# Editing a minibinder against the Arp2/3 complex 34 kDa subunit

The target is the Arp2/3 complex 34 kDa subunit from the PX clade.

Target sequence: MAAPFDRAFDALREGRGGSVPPAAIPWRKNEVVYVVPQADRVTVIFAIDFTESDERAIAKSFLMEFVDAQRVANNSPPCTFTPDAPLELKSMPMPPSHTPVGFLSFVIFPQHVDRGRQEKTITLLTGFRNYLHYHLKATKTYMHMRMRKRVVGLLQVLNRAVPEEEAKAKKTAKGRTFNRG

Starting binder: GFRRYVVGLRDGVPPGLLSEDDTAAFANLIRLVEEDERGLSDLDPEELDREIFAAIPAVMGSLFRILNAMPDSPAYSADDIRAFLEDRPEHV

Computed backbone of the complex, before any changes:
Amino acid sequence: MAAPFDRAFDALREGRGGSVPPAAIPWRKNEVVYVVPQADRVTVIFAIDFTESDERAIAKSFLMEFVDAQRVANNSPPCTFTPDAPLELKSMPMPPSHTPVGFLSFVIFPQHVDRGRQEKTITLLTGFRNYLHYHLKATKTYMHMRMRKRVVGLLQVLNRAVPEEEAKAKKTAKGRTFNRG
Amino acid sequence: GFRRYVVGLRDGVPPGLLSEDDTAAFANLIRLVEEDERGLSDLDPEELDREIFAAIPAVMGSLFRILNAMPDSPAYSADDIRAFLEDRPEHV
């Protein structure tokens, strides 16, 4: 996983920016990471995908929070999120997903990879997606639990209004309670 | 449950790294989830959904800020999240 990053970042650090060809790295199911080297920078672009509509909505919200957090972080690579493919990808193969959630772009300058910083930069790039994944799944699980509770509550109200009253009205002569409608 | 998960995330942050805004975001989400779990909310279900949907991203912004500040810190591990997910059915 790290080798394409190392090749591009080594060239950037050594003043050979742009000498390494761009790479498209399969990452997760239906996702690709693009490494686009240039003379003075490397642009790393994540094509982010989630299949289900609730996951996609949560992901957009979380990605906006990530971009905001990155903007205020000291010494972190600049980061942007766009719904459409950035211009740097014009000549690159499209991601497997026809409808990615969007594209998260990092711009890596020499100060992010010199003086021993390269491994921390790669750790950030590879780690944030796992962080996003797990918190998104926890949020989705909680939201589904809420929806389930609302459905159960509605059914209890409907059952209380009809079956219980009918069963109660029908238990006359025997003097016993039946809760079958 | 989810309240315990969110509390665990807050408590895992090293002292002094939570701003006043971060602390308020955690407190707000924890309160909303607790009221939801105990049936104590005055909000109708749609209003409560909106409040929680706004509160969750605010906490995530705090967590992402902490991750960016210390990207190689073990302050938050995937293990706590994985444990929560493993205790739930995939589709529930």

None of these binders has been made or tested; all structures and binding effects are predictions.

1. G61N replaces a glycine in the binder's helix 3 that only grazes target E65 and A69. Checked in silico, it looks like a large downgrade, and the starting design stays the reference. No reliable complex emerges, perhaps because the helix lies too close to the target here to admit asparagine.

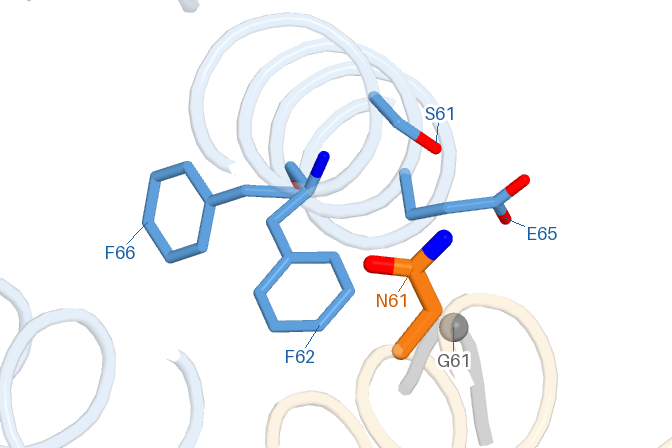
G61N overlaid on the reference pose, with the old residue gray, the new one orange, and target S61, F62, E65 and F66 blue. Throughout, dashed lines are the polar contacts of just the one model drawn; the text follows the consensus of the predictions, so the two can differ.

2. D36L comes with R88M. Binder D36 hydrogen-bonds to target Y142 and forms a salt bridge with R146, while binder R88 has no consistent partner. The predicted interaction is far weaker than the reference's. The binder finds no settled position; losing the salt bridge is a plausible cause, but neither edit is isolated.

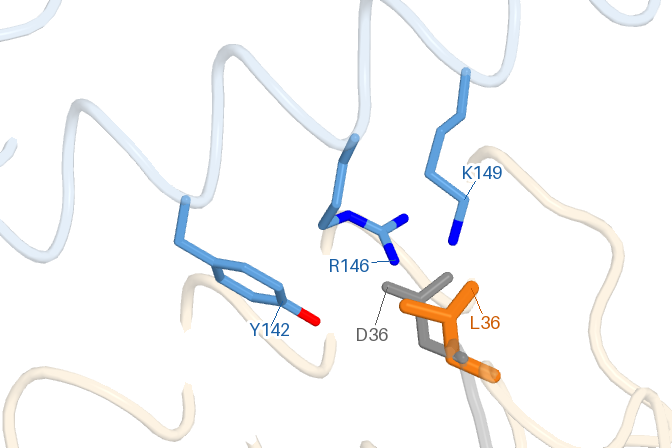
D36L overlaid on the reference pose, beside target Y142, R146 and K149.

3. G61N, beside target E65 and A69, is paired with D72N, at an aspartate that salt-bridges target K120. After these edits, the binder likely binds much more loosely. Its placement is uncertain, as with G61N alone, so we learn little about D72N.

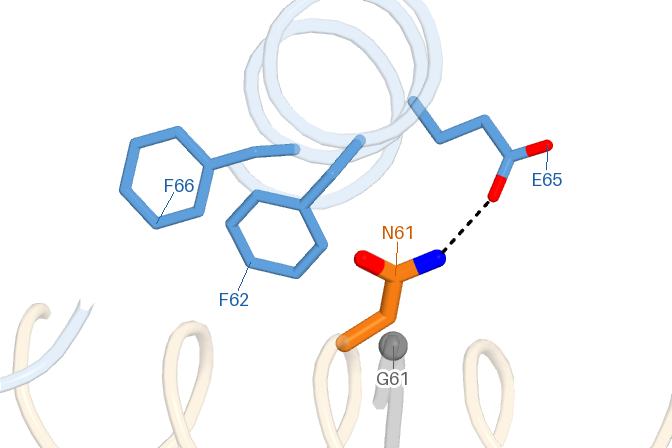
G61N with target F62, E65 and F66.

4. A78L enlarges a helix 4 alanine resting on target Y134. The predicted effect on binding is favorable, and this variant becomes the reference. The leucine reaches both target Y131 and Y134, presumably burying more aromatic surface. Elsewhere, binder Y5 gains packing against target H135, and binder R88 against target M145.

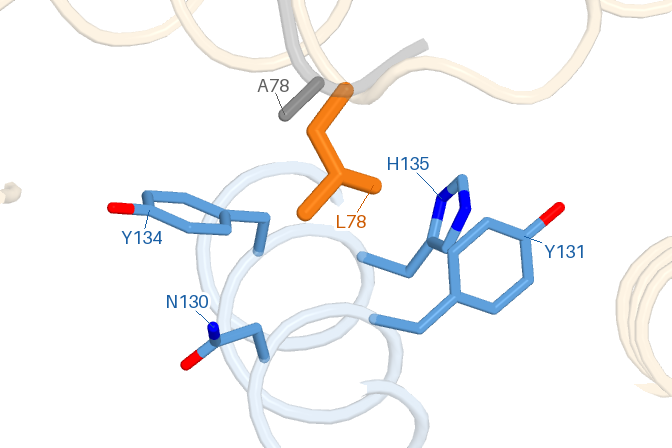
A78L with target N130, Y131, Y134 and H135.

5. L78A and R88S shorten the leucine on target Y131 and Y134 and the loop arginine on target T141 and M145. Against the reference, the variant computes as far worse. It has no dependable binding geometry. Since the starting design docks with A78, the serine probably contributes to the damage.

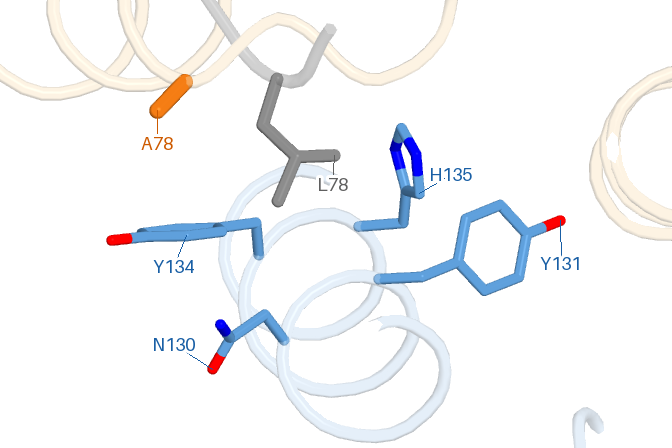
L78A with target N130, Y131, Y134 and H135.

6. G61A adds a methyl near target E65 and A69, while L78A trims the leucine on target Y131 and Y134. The computed verdict is that binding worsens greatly. No convincing complex forms. This is simply the starting design plus G61A, which suggests that even a methyl crowds the original arrangement.

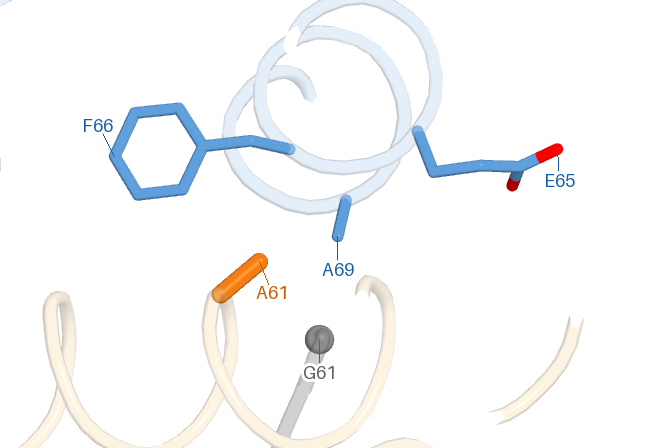
G61A with target E65, F66 and A69.

7. R88K exchanges the arginine lying against target T141 and M145 for lysine. In silico it looks like a wash, and the reference keeps R88. Lysine touches the same residues, so another long, positive side chain seems able to do the job.

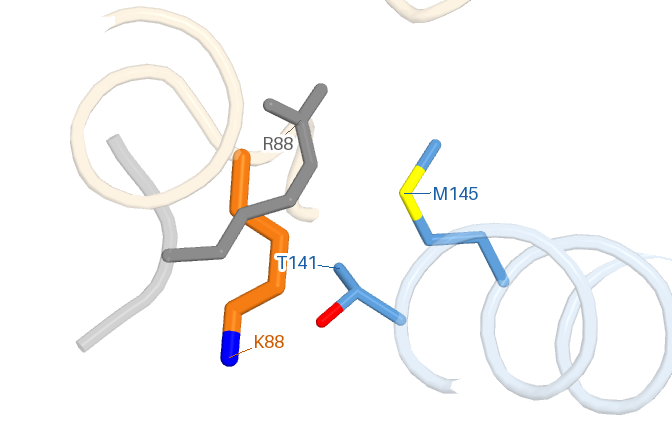
R88K with target T141 and M145.

8. F64I replaces a helix 3 ring nestled among target F62, E65, F66 and Y131. The modelled interaction is much weaker than the reference's. The binder cannot be placed with confidence. Isoleucine is hydrophobic too, but being shorter and branched near the backbone, it probably cannot fill this largely aromatic pocket.

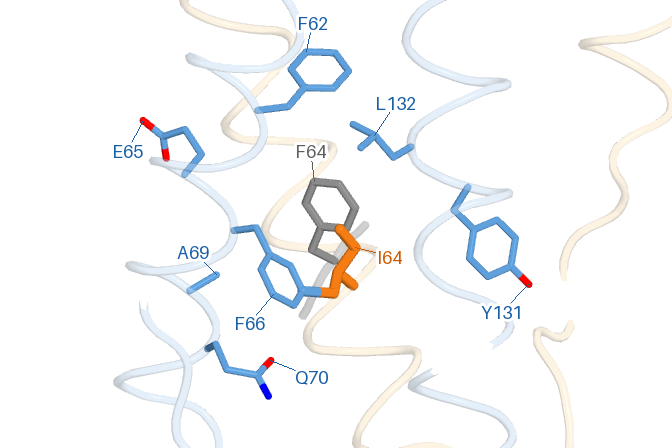
F64I with target F62, E65, F66, A69, Q70, Y131 and L132.

9. G61A, near target E65 and A69, is combined with F84N, at a helix 4 ring contacting target A138, T141 and M145. The binder is expected to bind far more loosely. It shifts, with A61 meeting target F66 and A69 and N84 finding no lasting partner. Binder F64 loses target F62, and binder N68 loses its hydrogen bond to target Q70. Crowding at 61 and lost hydrophobic packing at 84 could both contribute.

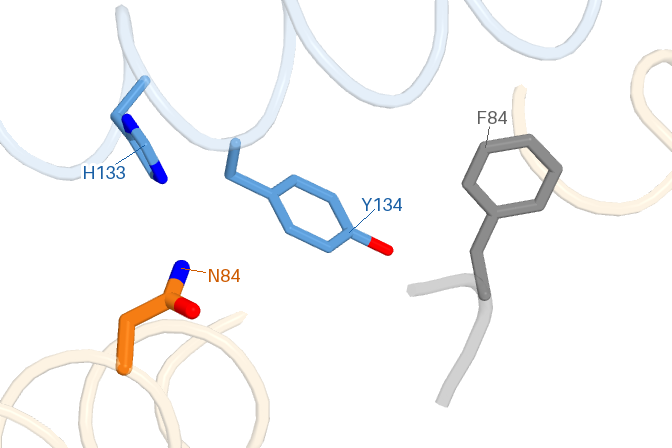
F84N near target H133 and Y134, with the earlier binder overlaid on the new pose.

10. D36Q and E90Q neutralize two binder carboxylates, the first now paired with target R146 and K149, the second with target R148. The predicted effect is strongly unfavorable. No clear docking remains. This basic stretch of the target seems to want negative charge, though the two edits cannot be separated.

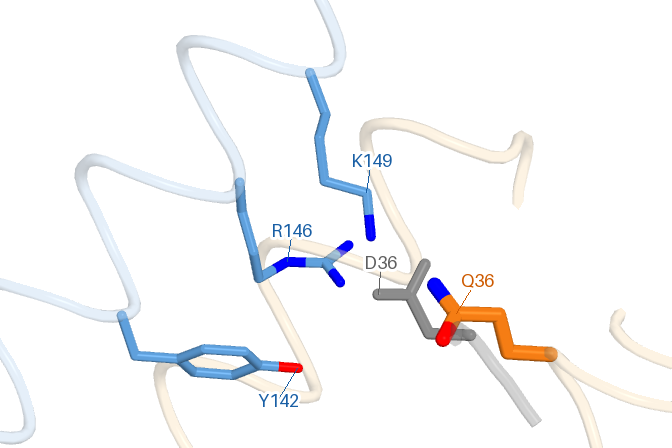
D36Q overlaid on the reference pose, beside target Y142, R146 and K149.

11. N68F replaces a helix 3 asparagine that hydrogen-bonds to target Q70 and touches A73. Against the reference, it computes as far better and takes over that role. The ring settles among target F66, F106, L124 and F128, and a backbone hydrogen bond forms with target S76. The binder shifts, bringing P57 onto target S61 and F62 and drawing binder L78 and I81 off target Y134. Filling this hydrophobic pocket apparently outweighs the contacts given up.

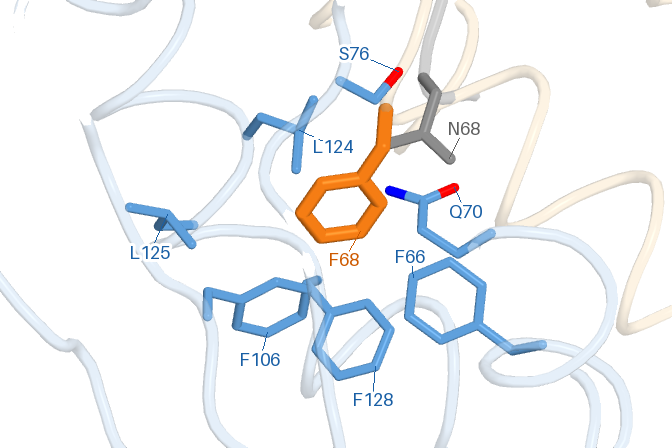
N68F with target F66, Q70, S76, F106, L124, L125 and F128.

12. R88N shortens the arginine, which now lies against target Y134 and shares a backbone hydrogen bond with it. The modelled verdict is that binding worsens. Asparagine touches target T141 instead, while binder F64 loses target F128 and binder D72 loses target N75. Given the earlier tolerance of lysine, length or positive charge may matter here.

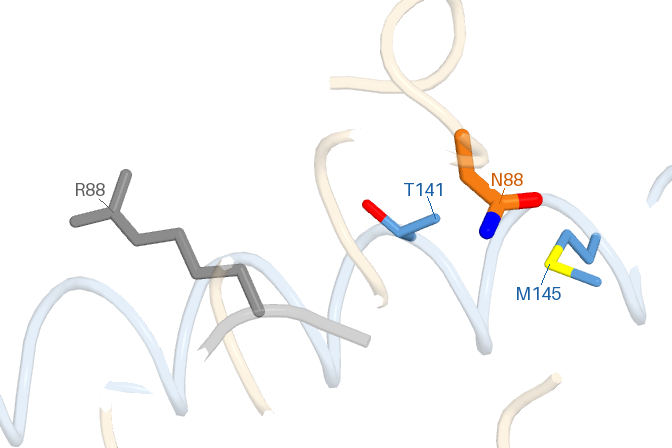
R88N near target T141 and M145, with the earlier binder overlaid on the new pose.

13. E46T and I56H both fall in helix 3, where E46 merely brushes target R150 and I56 sits against target F62, T139 and Y142. Checked computationally, the pair looks like a major downgrade. No trustworthy pose results. A polar histidine in a mostly nonpolar contact is the likelier culprit, but it is not tested alone.

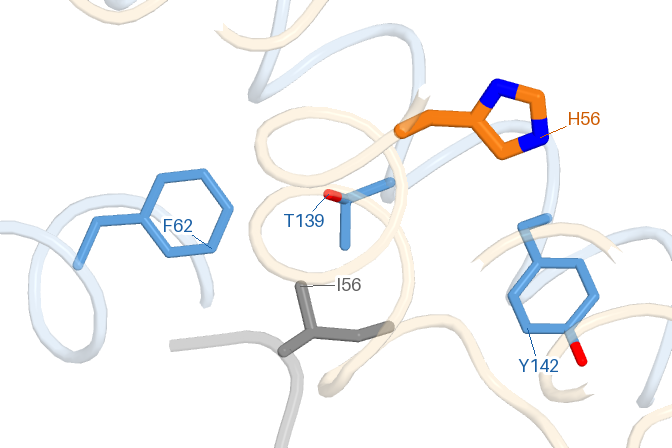
I56H overlaid on the reference pose, beside target F62, T139 and Y142.

14. D72L comes with H91F. Binder D72 hydrogen-bonds to target N75 and salt-bridges R117; binder H91, in the tail, touches target Y134, A138 and T141. The predicted interaction roughly matches the reference's, and neither edit is kept. L72 still touches target N75 and has a backbone hydrogen bond with R117, while F91 covers target A138, T141, Y142 and M145. Extra packing may offset the lost polar bonds.

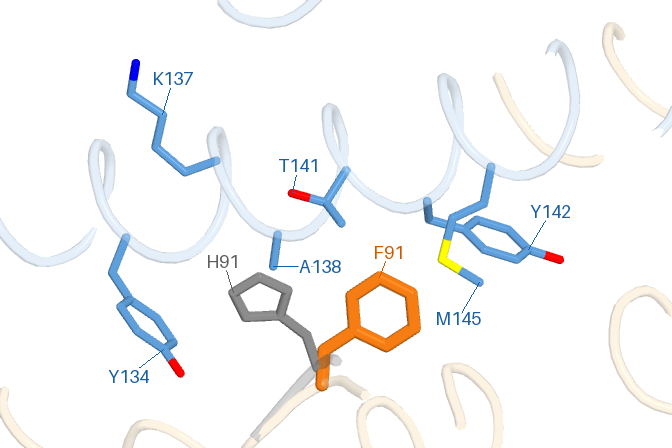
H91F with target Y134, K137, A138, T141, Y142 and M145.

15. L85F enlarges a helix 4 leucine lying on target T123, G127 and Y131. The binder likely binds as before, so the reference stands. The ring keeps those neighbors and adds target L124 and F128; the contacts do not explain why this brings no gain.

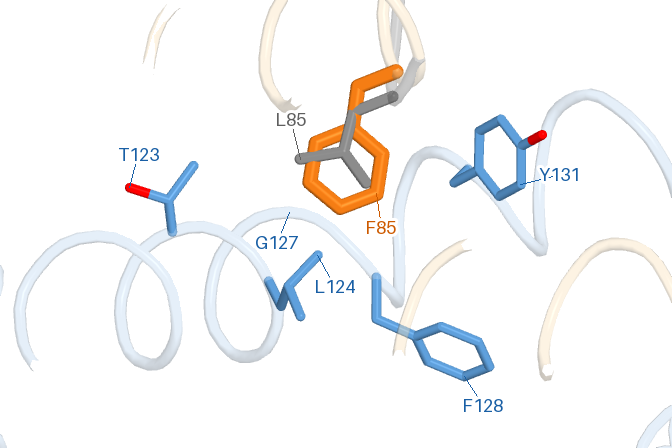
L85F with target T123, L124, G127, F128 and Y131.

16. P57T and P71Y replace two helix 3 prolines, the first touching target S61 and F62, the second target K120 and L124. The variant computes as better than the reference and replaces it. T57 retains only target F62. Y71 spreads across target S76, P77, H112, R117, K120, T121 and L124, with a hydrogen bond to T121 and backbone hydrogen bonds with R117 and K120. That network is a tempting explanation, but removing a proline at 57 could also help the helix, so the credit belongs to the pair.

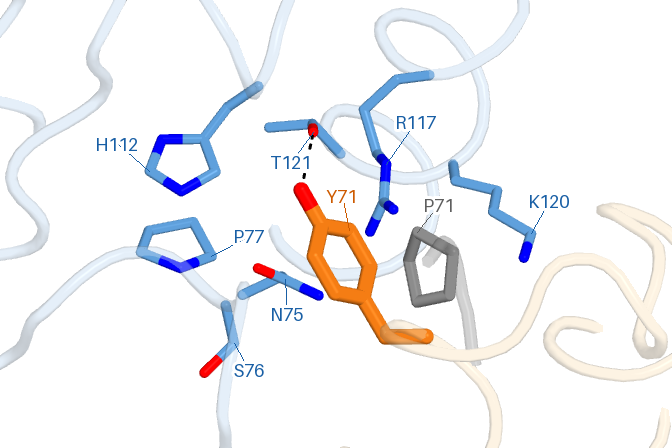
P71Y with target N75, S76, P77, H112, R117, K120 and T121.

The best design is variant 16, which carries P57T, N68F, P71Y and A78L and is predicted to bind far better than the starting design.

Final binder: GFRRYVVGLRDGVPPGLLSEDDTAAFANLIRLVEEDERGLSDLDPEELDREIFAAITAVMGSLFRILFAMYDSPAYSLDDIRAFLEDRPEHV

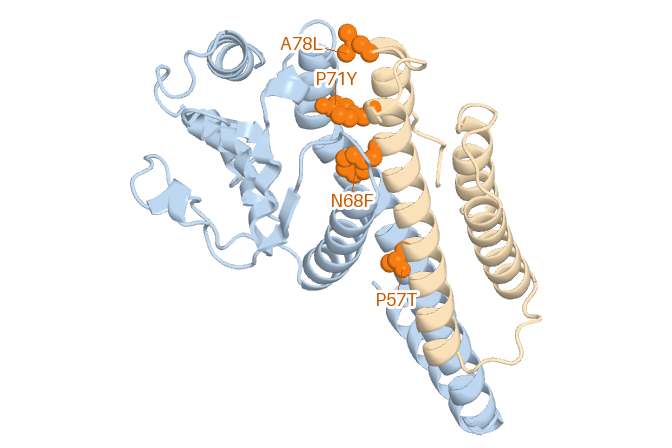
The final complex, with the target pale blue, the binder pale orange, and the side chains changed from the start as orange spheres.

The predictions favor a hydrophobic face along binder helix 3: I56 and M60 against target F62, with aromatic rings at binder 64 and 68 around target F66. A tyrosine at binder 71, supported only together with T57, extends that face toward target H112 and T121. Toward the helix's other end, the models favor acidic side chains, with binder D49 and nearby D36 meeting the basic patch around target R146 and R150.

On the flank, they favor leucine over alanine at binder 78, although its partners end up being target E119 and T123. Binder 84 and 85 stay hydrophobic against target Y131, and binder 88 appears to suit a long, positive side chain.

The predictions argue against anything larger than glycine at binder 61, at least in the original pose, and against isoleucine at 64 or a short side chain at 88. Less certainly, since the evidence comes from paired edits, they discourage neutralizing D36 or putting polar residues at 56 and 84.